Engineer: A tryptophan followed by two lysines marks the binding site on this target, a bacterial DUF86 domain-containing protein.

The target sequence is: MSERNWRLFLLDIRESASRVLEYAGSMSREEFLGDSKTVDAVIRNLAIIGEAAKKVPADIRRRYPAVEWKKMAGLRDIVVHDYFGIDEDIIWDVVSVKMPELLQQIEWLTGELSST

The starting design, a 74-residue minibinder, is: VLTPAEAEAKAARLEPKLREFLREYGLEGHPDFDDWNVSTLVASLIWLFSGASDEALAAWLRRYVRQKAREARQ

Predicted starting complex, target first:
Amino acid sequence: MSERNWRLFLLDIRESASRVLEYAGSMSREEFLGDSKTVDAVIRNLAIIGEAAKKVPADIRRRYPAVEWKKMAGLRDIVVHDYFGIDEDIIWDVVSVKMPELLQQIEWLTGELSST
Amino acid sequence: VLTPAEAEAKAARLEPKLREFLREYGLEGHPDFDDWNVSTLVASLIWLFSGASDEALAAWLRRYVRQKAREARQ
């Protein structure tokens, strides 16, 4: 895989994580779970994160182990499969706890790649 | 909240169960279940459902594999 191609997947992850926080980051739990349009938009972006993480080459994943590649890569399979059967508290936990942590890892890597 | 060592130990218990379910439902060798994809599914599941028992996650994995097997029969 060329260096430029996998960087596009990294940008997709960063953008989708940022959108999750933009859509829901100022909401209370009750506001979020009562807003089905926002919940649906969040789930779509989680699926994008998972799909993009699966496309990052293994040698890149090994080079930057501080990023939680495996956890991101499985997101699509779980949130899409179990959307109607999943506890809404798990989606809220992803938005309020896990997504800020993932974005921090991705922003770190973005900064690392911009350094020479 | 699980430590990295606890999560790794839980993954080591659950990955063989997932492979058992894949055999049971005829999905051994399916491209969606290579070693890396097995590892990612289990790691993400533990991460998202960190308070769930091994038994609850194994049940989730069995249901997931069964659904994938139904899709593959089309």
């Amino acid at each position: 895989m060329s260096e430029r191609n996998w960087r596009l997947f990294l940008l997709d992850i960063r953008e989708s994580a940022s959108r999750v926080l933009e859509y829901a980051g100022s909401m209370s739990r009750e506001e979020f779970l009562g807003d089905s349009k926002t919940v649906d938009a969040v789930i779509r972006n989680l699926a994008i994160i998972g799909e993009a993480a699966k496309k990052v080459p293994a040698d890149i994943r090994r080079r930057y182990p501080a990023v939680e590649w495996k956890k991101m890569a499985g997101l699509r399979d779980i949130v899409v499969h179990d959307y109607f059967g999943i506890d809404e508290d798990i989606i809220w936990d992803v938005v309020s706890v896990k997504m800020p942590e993932l974005l921090q890892q991705i922003e770190w890597l973005t900064g690392e790649l911009s350094s020479t | 909240v699980l430590t990295p060592a606890e999560a790794e130990a839980k993954a080591a218990r659950l990955e063989p169960k997932l492979r058992e379910f894949l055999r049971e439902y005829g999905l051994e060798g399916h491209p969606d279940f290579d070693d890396w994809n097995v590892s990612t599914l289990v790691a993400s599941l533990i991460w998202l459902f960190s308070g769930a028992s091994d038994e609850a996650l194994a049940a989730w994995l069995r249901r997931y594999v069964r659904q994938k097997a139904r899709e593959a029969r089309q």

Analyst: All structures and outcomes here are computed, not measured, with each mutation's effect judged from a predicted complex.

Engineer: What happens with phenylalanine in place of Trp36 and isoleucine in place of Phe49 in the binder?

Analyst: Trp36, in helix 2, rests against target Arg61, while the loop residue Phe49 touches target Ile86 and Ile90. Predicted affinity is far lower than for the starting design, which stays the current lead. No reliable binding arrangement emerges, and the two effects cannot be separated here.

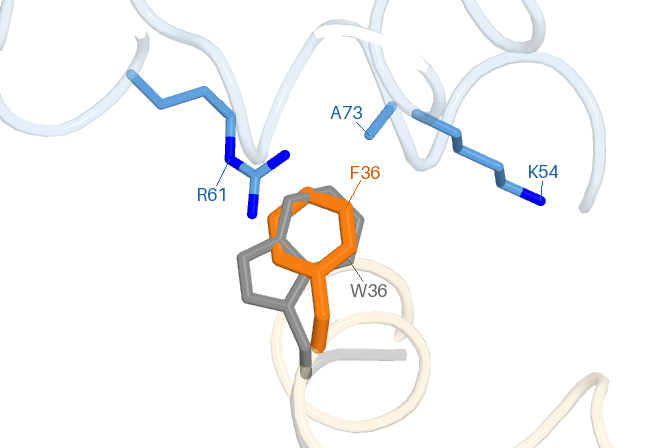
Phenylalanine in place of Trp36 near target Lys54, Arg61 and Ala73, with the old side chain gray, the new one orange and target residues blue. Here and below, any dashes link polar atoms that lie close in one sampled model; only those that persist from model to model count as bonds in the text.

Engineer: And tyrosine in place of Leu41, with methionine in place of Ser44?

Analyst: Both lie in helix 2. Leu41 touches target Ile78, and Ser44 nestles against target Lys71 and Gly74, hydrogen bonding to their backbone and that of Lys70. The predicted effect is strongly negative. The binder's placement becomes uncertain, perhaps because larger side chains cannot fit where the helices approach so closely.

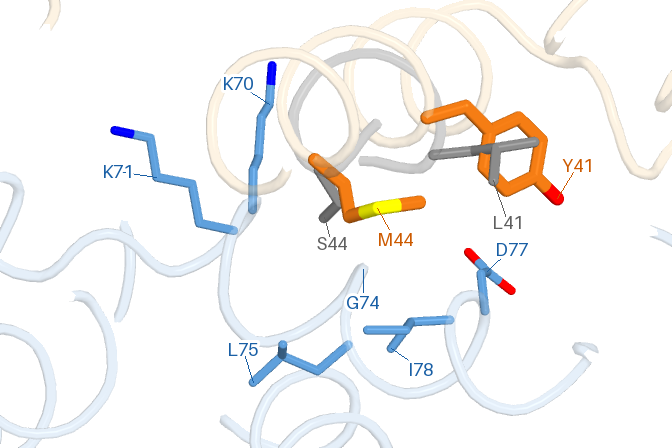
Methionine in place of Ser44 and tyrosine in place of Leu41, near target Lys71, Gly74 and Ile78.

Engineer: What about leucine in place of Trp47 and methionine in place of Trp60?

Analyst: Trp47, in helix 2, lies against target Lys71, Leu75, Lys98 and Leu102. Trp60, in helix 3, touches target Ile78 and Asp82 and hydrogen bonds to the latter. Predicted affinity falls, and the complex has no dependable geometry. Losing broad aromatic surfaces is a plausible cause, though either mutation could be responsible.

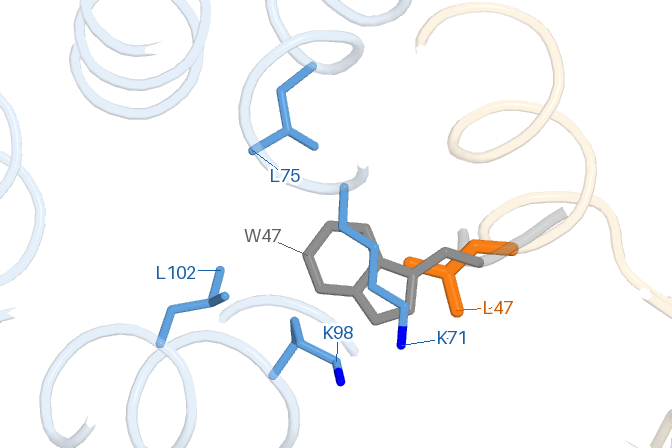
Leucine in place of Trp47, among target Lys71, Leu75, Lys98 and Leu102.

Engineer: How does aspartate in place of Leu48 fare alongside leucine in place of Tyr64?

Analyst: Leu48, in helix 2, meets target Leu75, Ile78, Ile90 and Lys98, while Tyr64, in helix 3, meets target Asp77 and His81. The modelled interface deteriorates sharply, leaving no trustworthy contacts to inspect. Burying a carboxylate among hydrocarbon side chains is probably costly, and losing the ring at 64 may contribute.

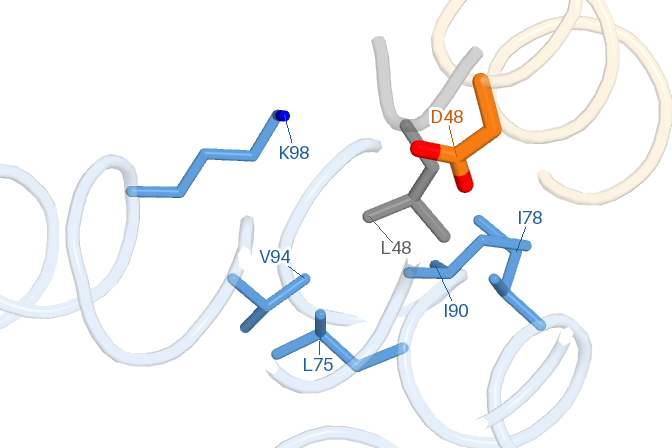
Aspartate in place of Leu48, facing target Leu75, Ile78, Ile90 and Lys98.

Engineer: What does alanine in place of Thr40 do?

Analyst: Thr40, in helix 2, touches target Lys70 and Ala73. Predicted affinity rises, making this variant the current lead. Ala40 keeps only the Lys70 contact, and binder Ser39 now leans against that lysine, its hydrogen bond partner. A smaller side chain may let the helix settle more comfortably.

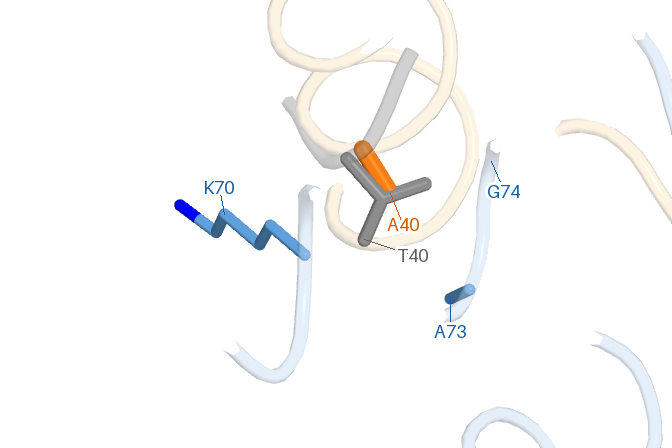
Alanine in place of Thr40, beside target Lys70, Ala73 and Gly74.

Engineer: On that lead, what about phenylalanine in place of Tyr64?

Analyst: Here Tyr64 touches target Asp77 and His81 and hydrogen bonds to Asp77. Predicted affinity is much lower, so tyrosine stays. Phenylalanine lacks the hydroxyl for that bond, but without a credible bound structure, this explanation is tentative.

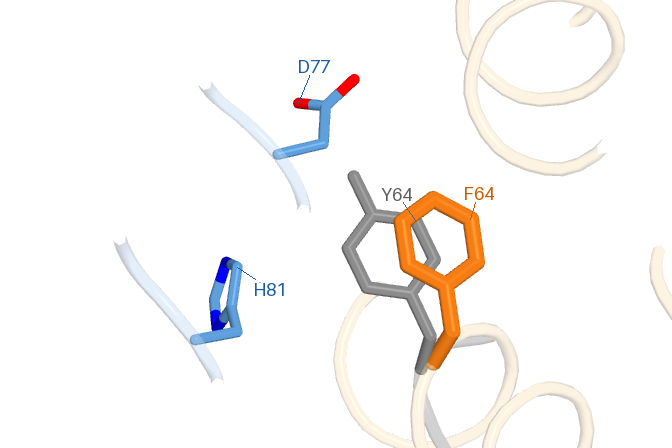
Phenylalanine in place of Tyr64, laid onto the earlier design's pose near target Asp77 and His81.

Engineer: And tyrosine in place of Ser44?

Analyst: Ser44 still hydrogen bonds to the target backbone at Lys70, Lys71 and Gly74. Predicted affinity falls steeply, and the binder finds no convincing position. Target Gly74 has no side chain, which allows a close approach. Tyrosine, like methionine, probably crowds that spot and cannot reproduce serine's bonds.

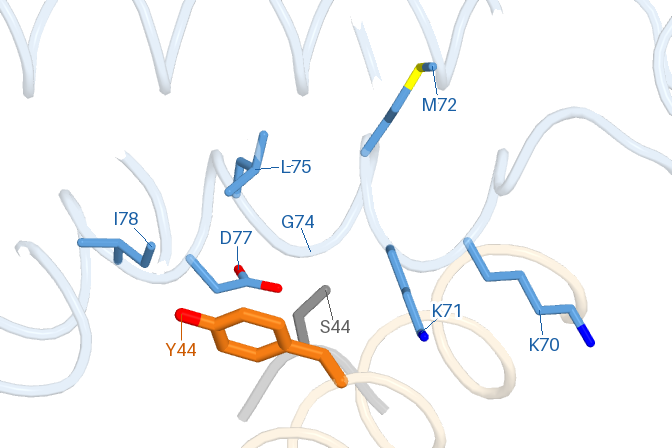
Tyrosine in place of Ser44, against target Lys70, Lys71, Gly74 and Leu75.

Engineer: What comes of valine in place of Ala7 with phenylalanine in place of Trp36?

Analyst: Ala7, in helix 1, has no consistent target contact, and Trp36 now touches target Arg61, Trp69, Lys70 and Ala73. The modelled interface improves, and both mutations carry forward. Phe36 keeps those partners, while Val7 finds no regular one. Binder Ala40 gains target Ala73 and Leu48 gains target Ile90, though Phe49 loses target Ile86. Neither mutation can take sole credit, but the smaller ring seems sufficient, which casts suspicion on Ile49 in the earlier pairing.

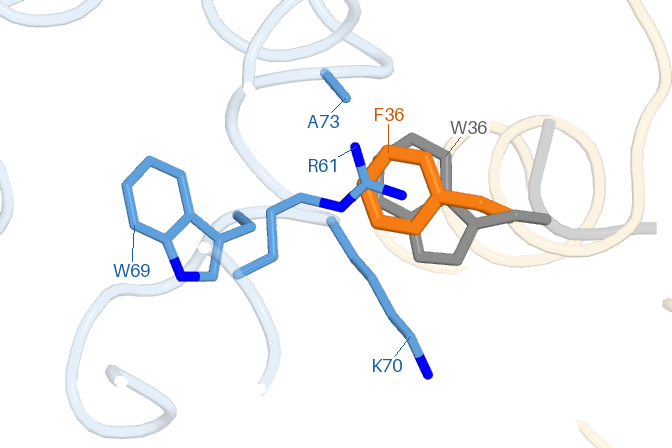
Phenylalanine in place of Trp36, beside target Arg61, Trp69, Lys70 and Ala73.

Engineer: How about leucine in place of Arg63 with phenylalanine in place of Tyr64?

Analyst: Arg63, in helix 3, only grazes target Tyr83. Tyr64 touches target His81 and hydrogen bonds to Asp77. The predicted effect is positive, and this becomes the current lead. Leu63 rests on target Tyr83, Phe64 stays against Asp77 and His81, and binder Trp60 also reaches His81. Since phenylalanine alone fares badly on an earlier lead, leucine's nonpolar contact may be what helps, although positions 7 and 36 also differ between those leads.

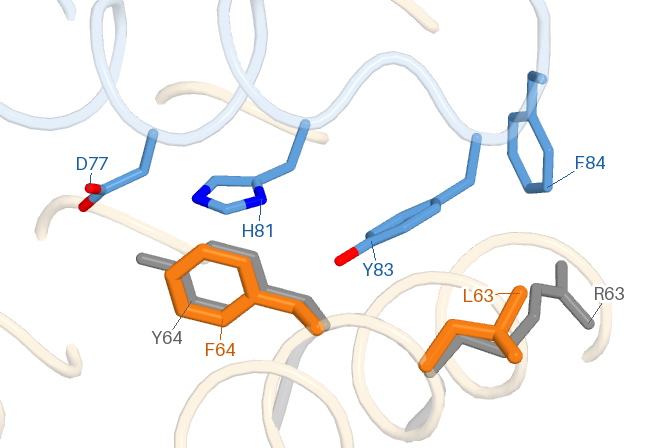
Phenylalanine in place of Tyr64 and leucine in place of Arg63, near target Asp77, His81 and Tyr83.

Engineer: What about tyrosine in place of Phe49 and isoleucine in place of Trp60?

Analyst: In the current lead, Phe49 touches target Ile78, Phe84 and Ile90, and Trp60 spans target Ile78, His81, Tyr83 and Phe84. Predicted affinity is far lower. Tyr49 hydrogen bonds to the Phe84 backbone but otherwise keeps just Ile90, while Ile60 keeps just Phe84. Other contacts shift too, with binder Leu63 losing target Tyr83. The new bond apparently cannot repay the lost hydrophobic coverage, notably of target Ile78.

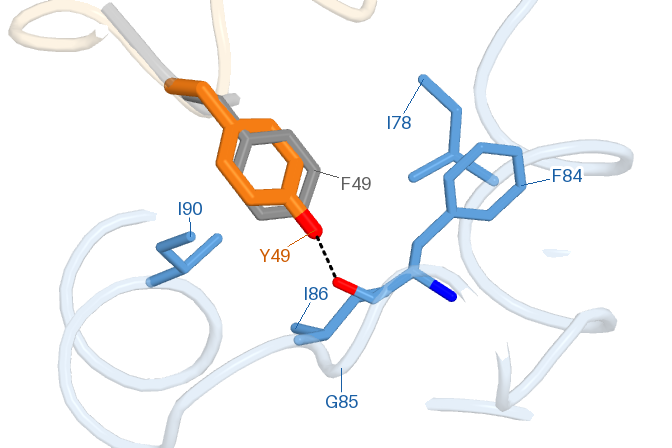
Tyrosine in place of Phe49, near target Ile78, Phe84 and Ile90.

Engineer: And tyrosine in place of Phe64, restoring the hydroxyl?

Analyst: Phe64 lies against target Asp77 and His81. Predicted affinity is essentially unchanged, so the lead keeps phenylalanine. Tyr64 recovers the Asp77 hydrogen bond, and binder Trp60 adds one to the target His81 backbone. The hydroxyl thus seems dispensable here, and the contacts do not explain why removing it is so costly on the earlier lead.

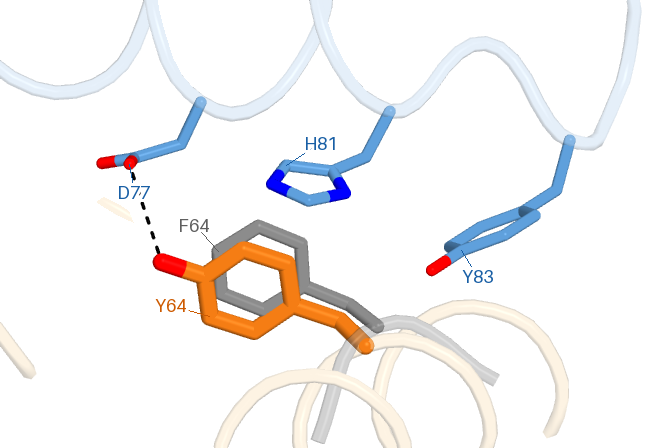
Tyrosine in place of Phe64, beside target Asp77, His81 and Tyr83.

Engineer: What follows from aspartate in place of Phe36 and tyrosine in place of Leu48?

Analyst: Phe36 covers target Arg61, Trp69, Lys70 and Ala73, and Leu48 fits among target Leu75, Ile78, Ile90 and Lys98. The modelled interface deteriorates severely, with no clear binding mode. Aspartate may give up useful packing despite the nearby positive charges, or tyrosine may be too bulky, or both.

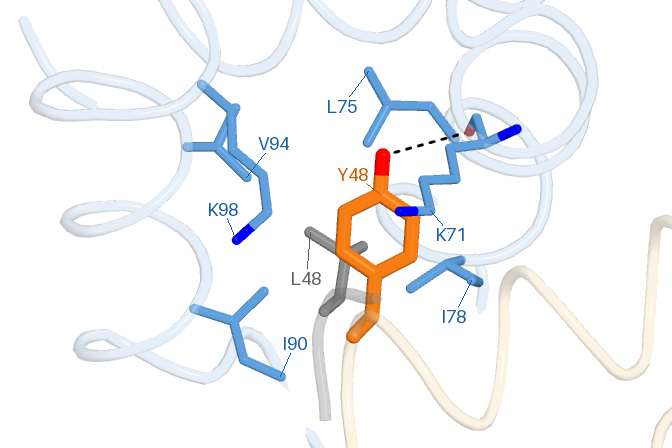
Tyrosine in place of Leu48, among target Leu75, Ile78, Ile90 and Lys98.

Engineer: How about serine in place of Val1 and glutamate in place of Val7?

Analyst: Neither valine, at the binder's tip or in helix 1, touches the target consistently. Predicted affinity is higher, and both mutations join the current lead. Glu7 forms a salt bridge with target Lys71, Ser1 has no lasting partner, and binder Leu48 loses target Ile90. Charge pairing is the likeliest reason, though no variant isolates it.

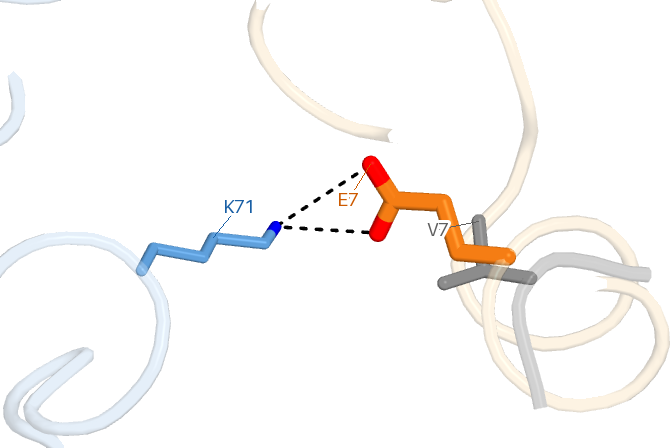
Glutamate in place of Val7, near target Lys71.

Engineer: And lysine in place of Leu48 with threonine in place of Phe49?

Analyst: Leu48 touches target Leu75, Ile78 and Lys98, and Phe49 touches target Ile78, Phe84 and Ile90. The predicted effect is large and negative. Lys48 meets only Ile78 and Ile90, Thr49 has no stable contact, and binder Ser44 loses its bond to the target Lys70 backbone. This hydrophobic patch seems poorly suited to charged or small polar groups.

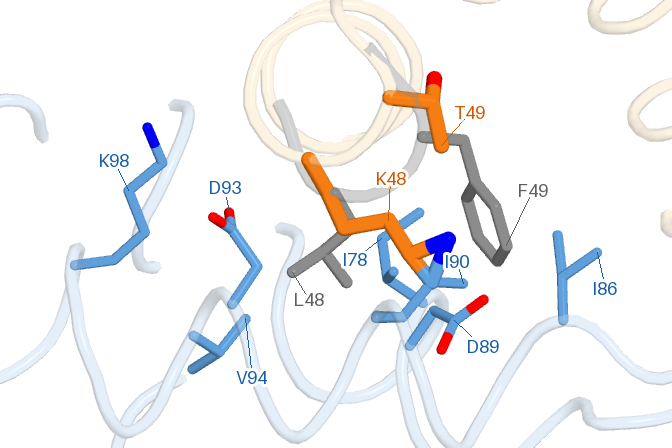
Lysine in place of Leu48 and threonine in place of Phe49, near target Ile78, Ile90 and Lys98.

Engineer: What about tyrosine in place of Ser39 and alanine in place of Trp47?

Analyst: Ser39, in helix 2, hydrogen bonds to target Lys70. Trp47 lies against target Lys71, Leu75, Lys98 and Leu102, with its backbone hydrogen bonded to Lys98. Predicted affinity falls a long way, and the bound geometry is unresolved. Alanine presumably leaves the tryptophan's space empty, while tyrosine may add crowding.

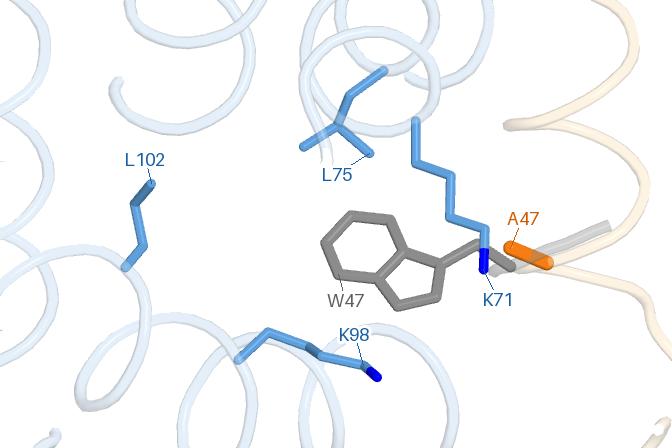
Alanine in place of Trp47, facing target Lys71, Leu75, Lys98 and Leu102.

Engineer: And glutamate in place of Trp47?

Analyst: The tryptophan has those same lysine and leucine partners. Predicted affinity is much lower, and the lead stands. Glu47 forms a salt bridge with target Lys71 but loses the other partners and sits near the like charge of target Asp93. Together with the leucine and alanine variants, this suggests that a large nonpolar surface matters more here than charge pairing.

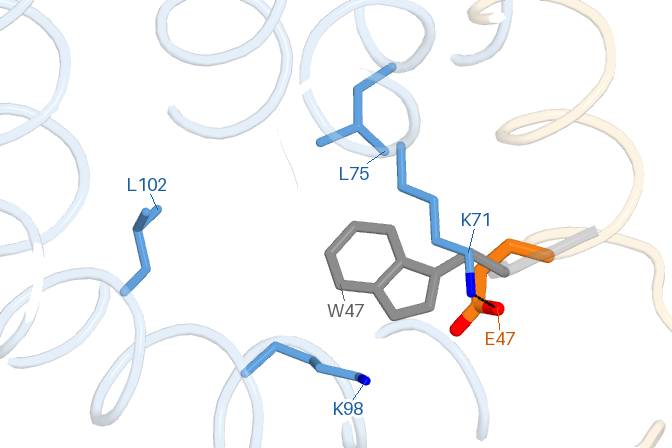
Glutamate in place of Trp47, near target Lys71, Leu75, Lys98 and Leu102.

Engineer: Which design ranks best overall?

Analyst: The one carrying Ser1, Glu7, Phe36, Ala40, Leu63 and Phe64. Its predicted affinity is far higher than the starting design's, and its interface is modelled with confidence.

Its sequence is: SLTPAEEEAKAARLEPKLREFLREYGLEGHPDFDDFNVSALVASLIWLFSGASDEALAAWLRLFVRQKAREARQ

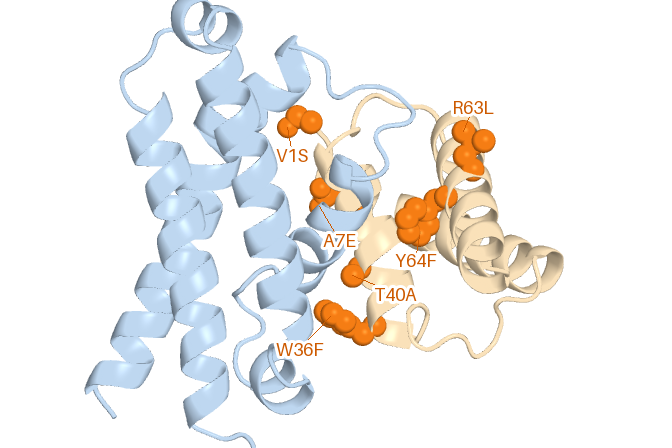
The whole final complex, with the target pale blue, the binder pale orange and side chains that differ from the start as orange spheres.

Engineer: So what does this target want from a binder?

Analyst: The predictions favor small residues where binder helix 2 passes the target's Lys70 to Gly74 stretch: alanine at 40, and serine at 44 for its bonds to the backbone. Around them they favor substantial hydrophobic side chains. Binder Trp47 covers target Leu75, Leu102 and the neighboring lysines, while binder Leu48, Phe49 and Trp60 surround target Ile78. An aromatic ring suits position 36, and leucine at 63 goes well with either phenylalanine or tyrosine at 64. Glutamate appears useful at 7, where it reaches target Lys71 without replacing a packing residue.

They disfavor bulk at 44, charge at 47 or 48, and smaller side chains at 47, 49 or 60, although the evidence for 48, 49 and 60 comes only from paired mutations. In these models, a new hydrogen bond or salt bridge does not make up for losing the central hydrophobic packing.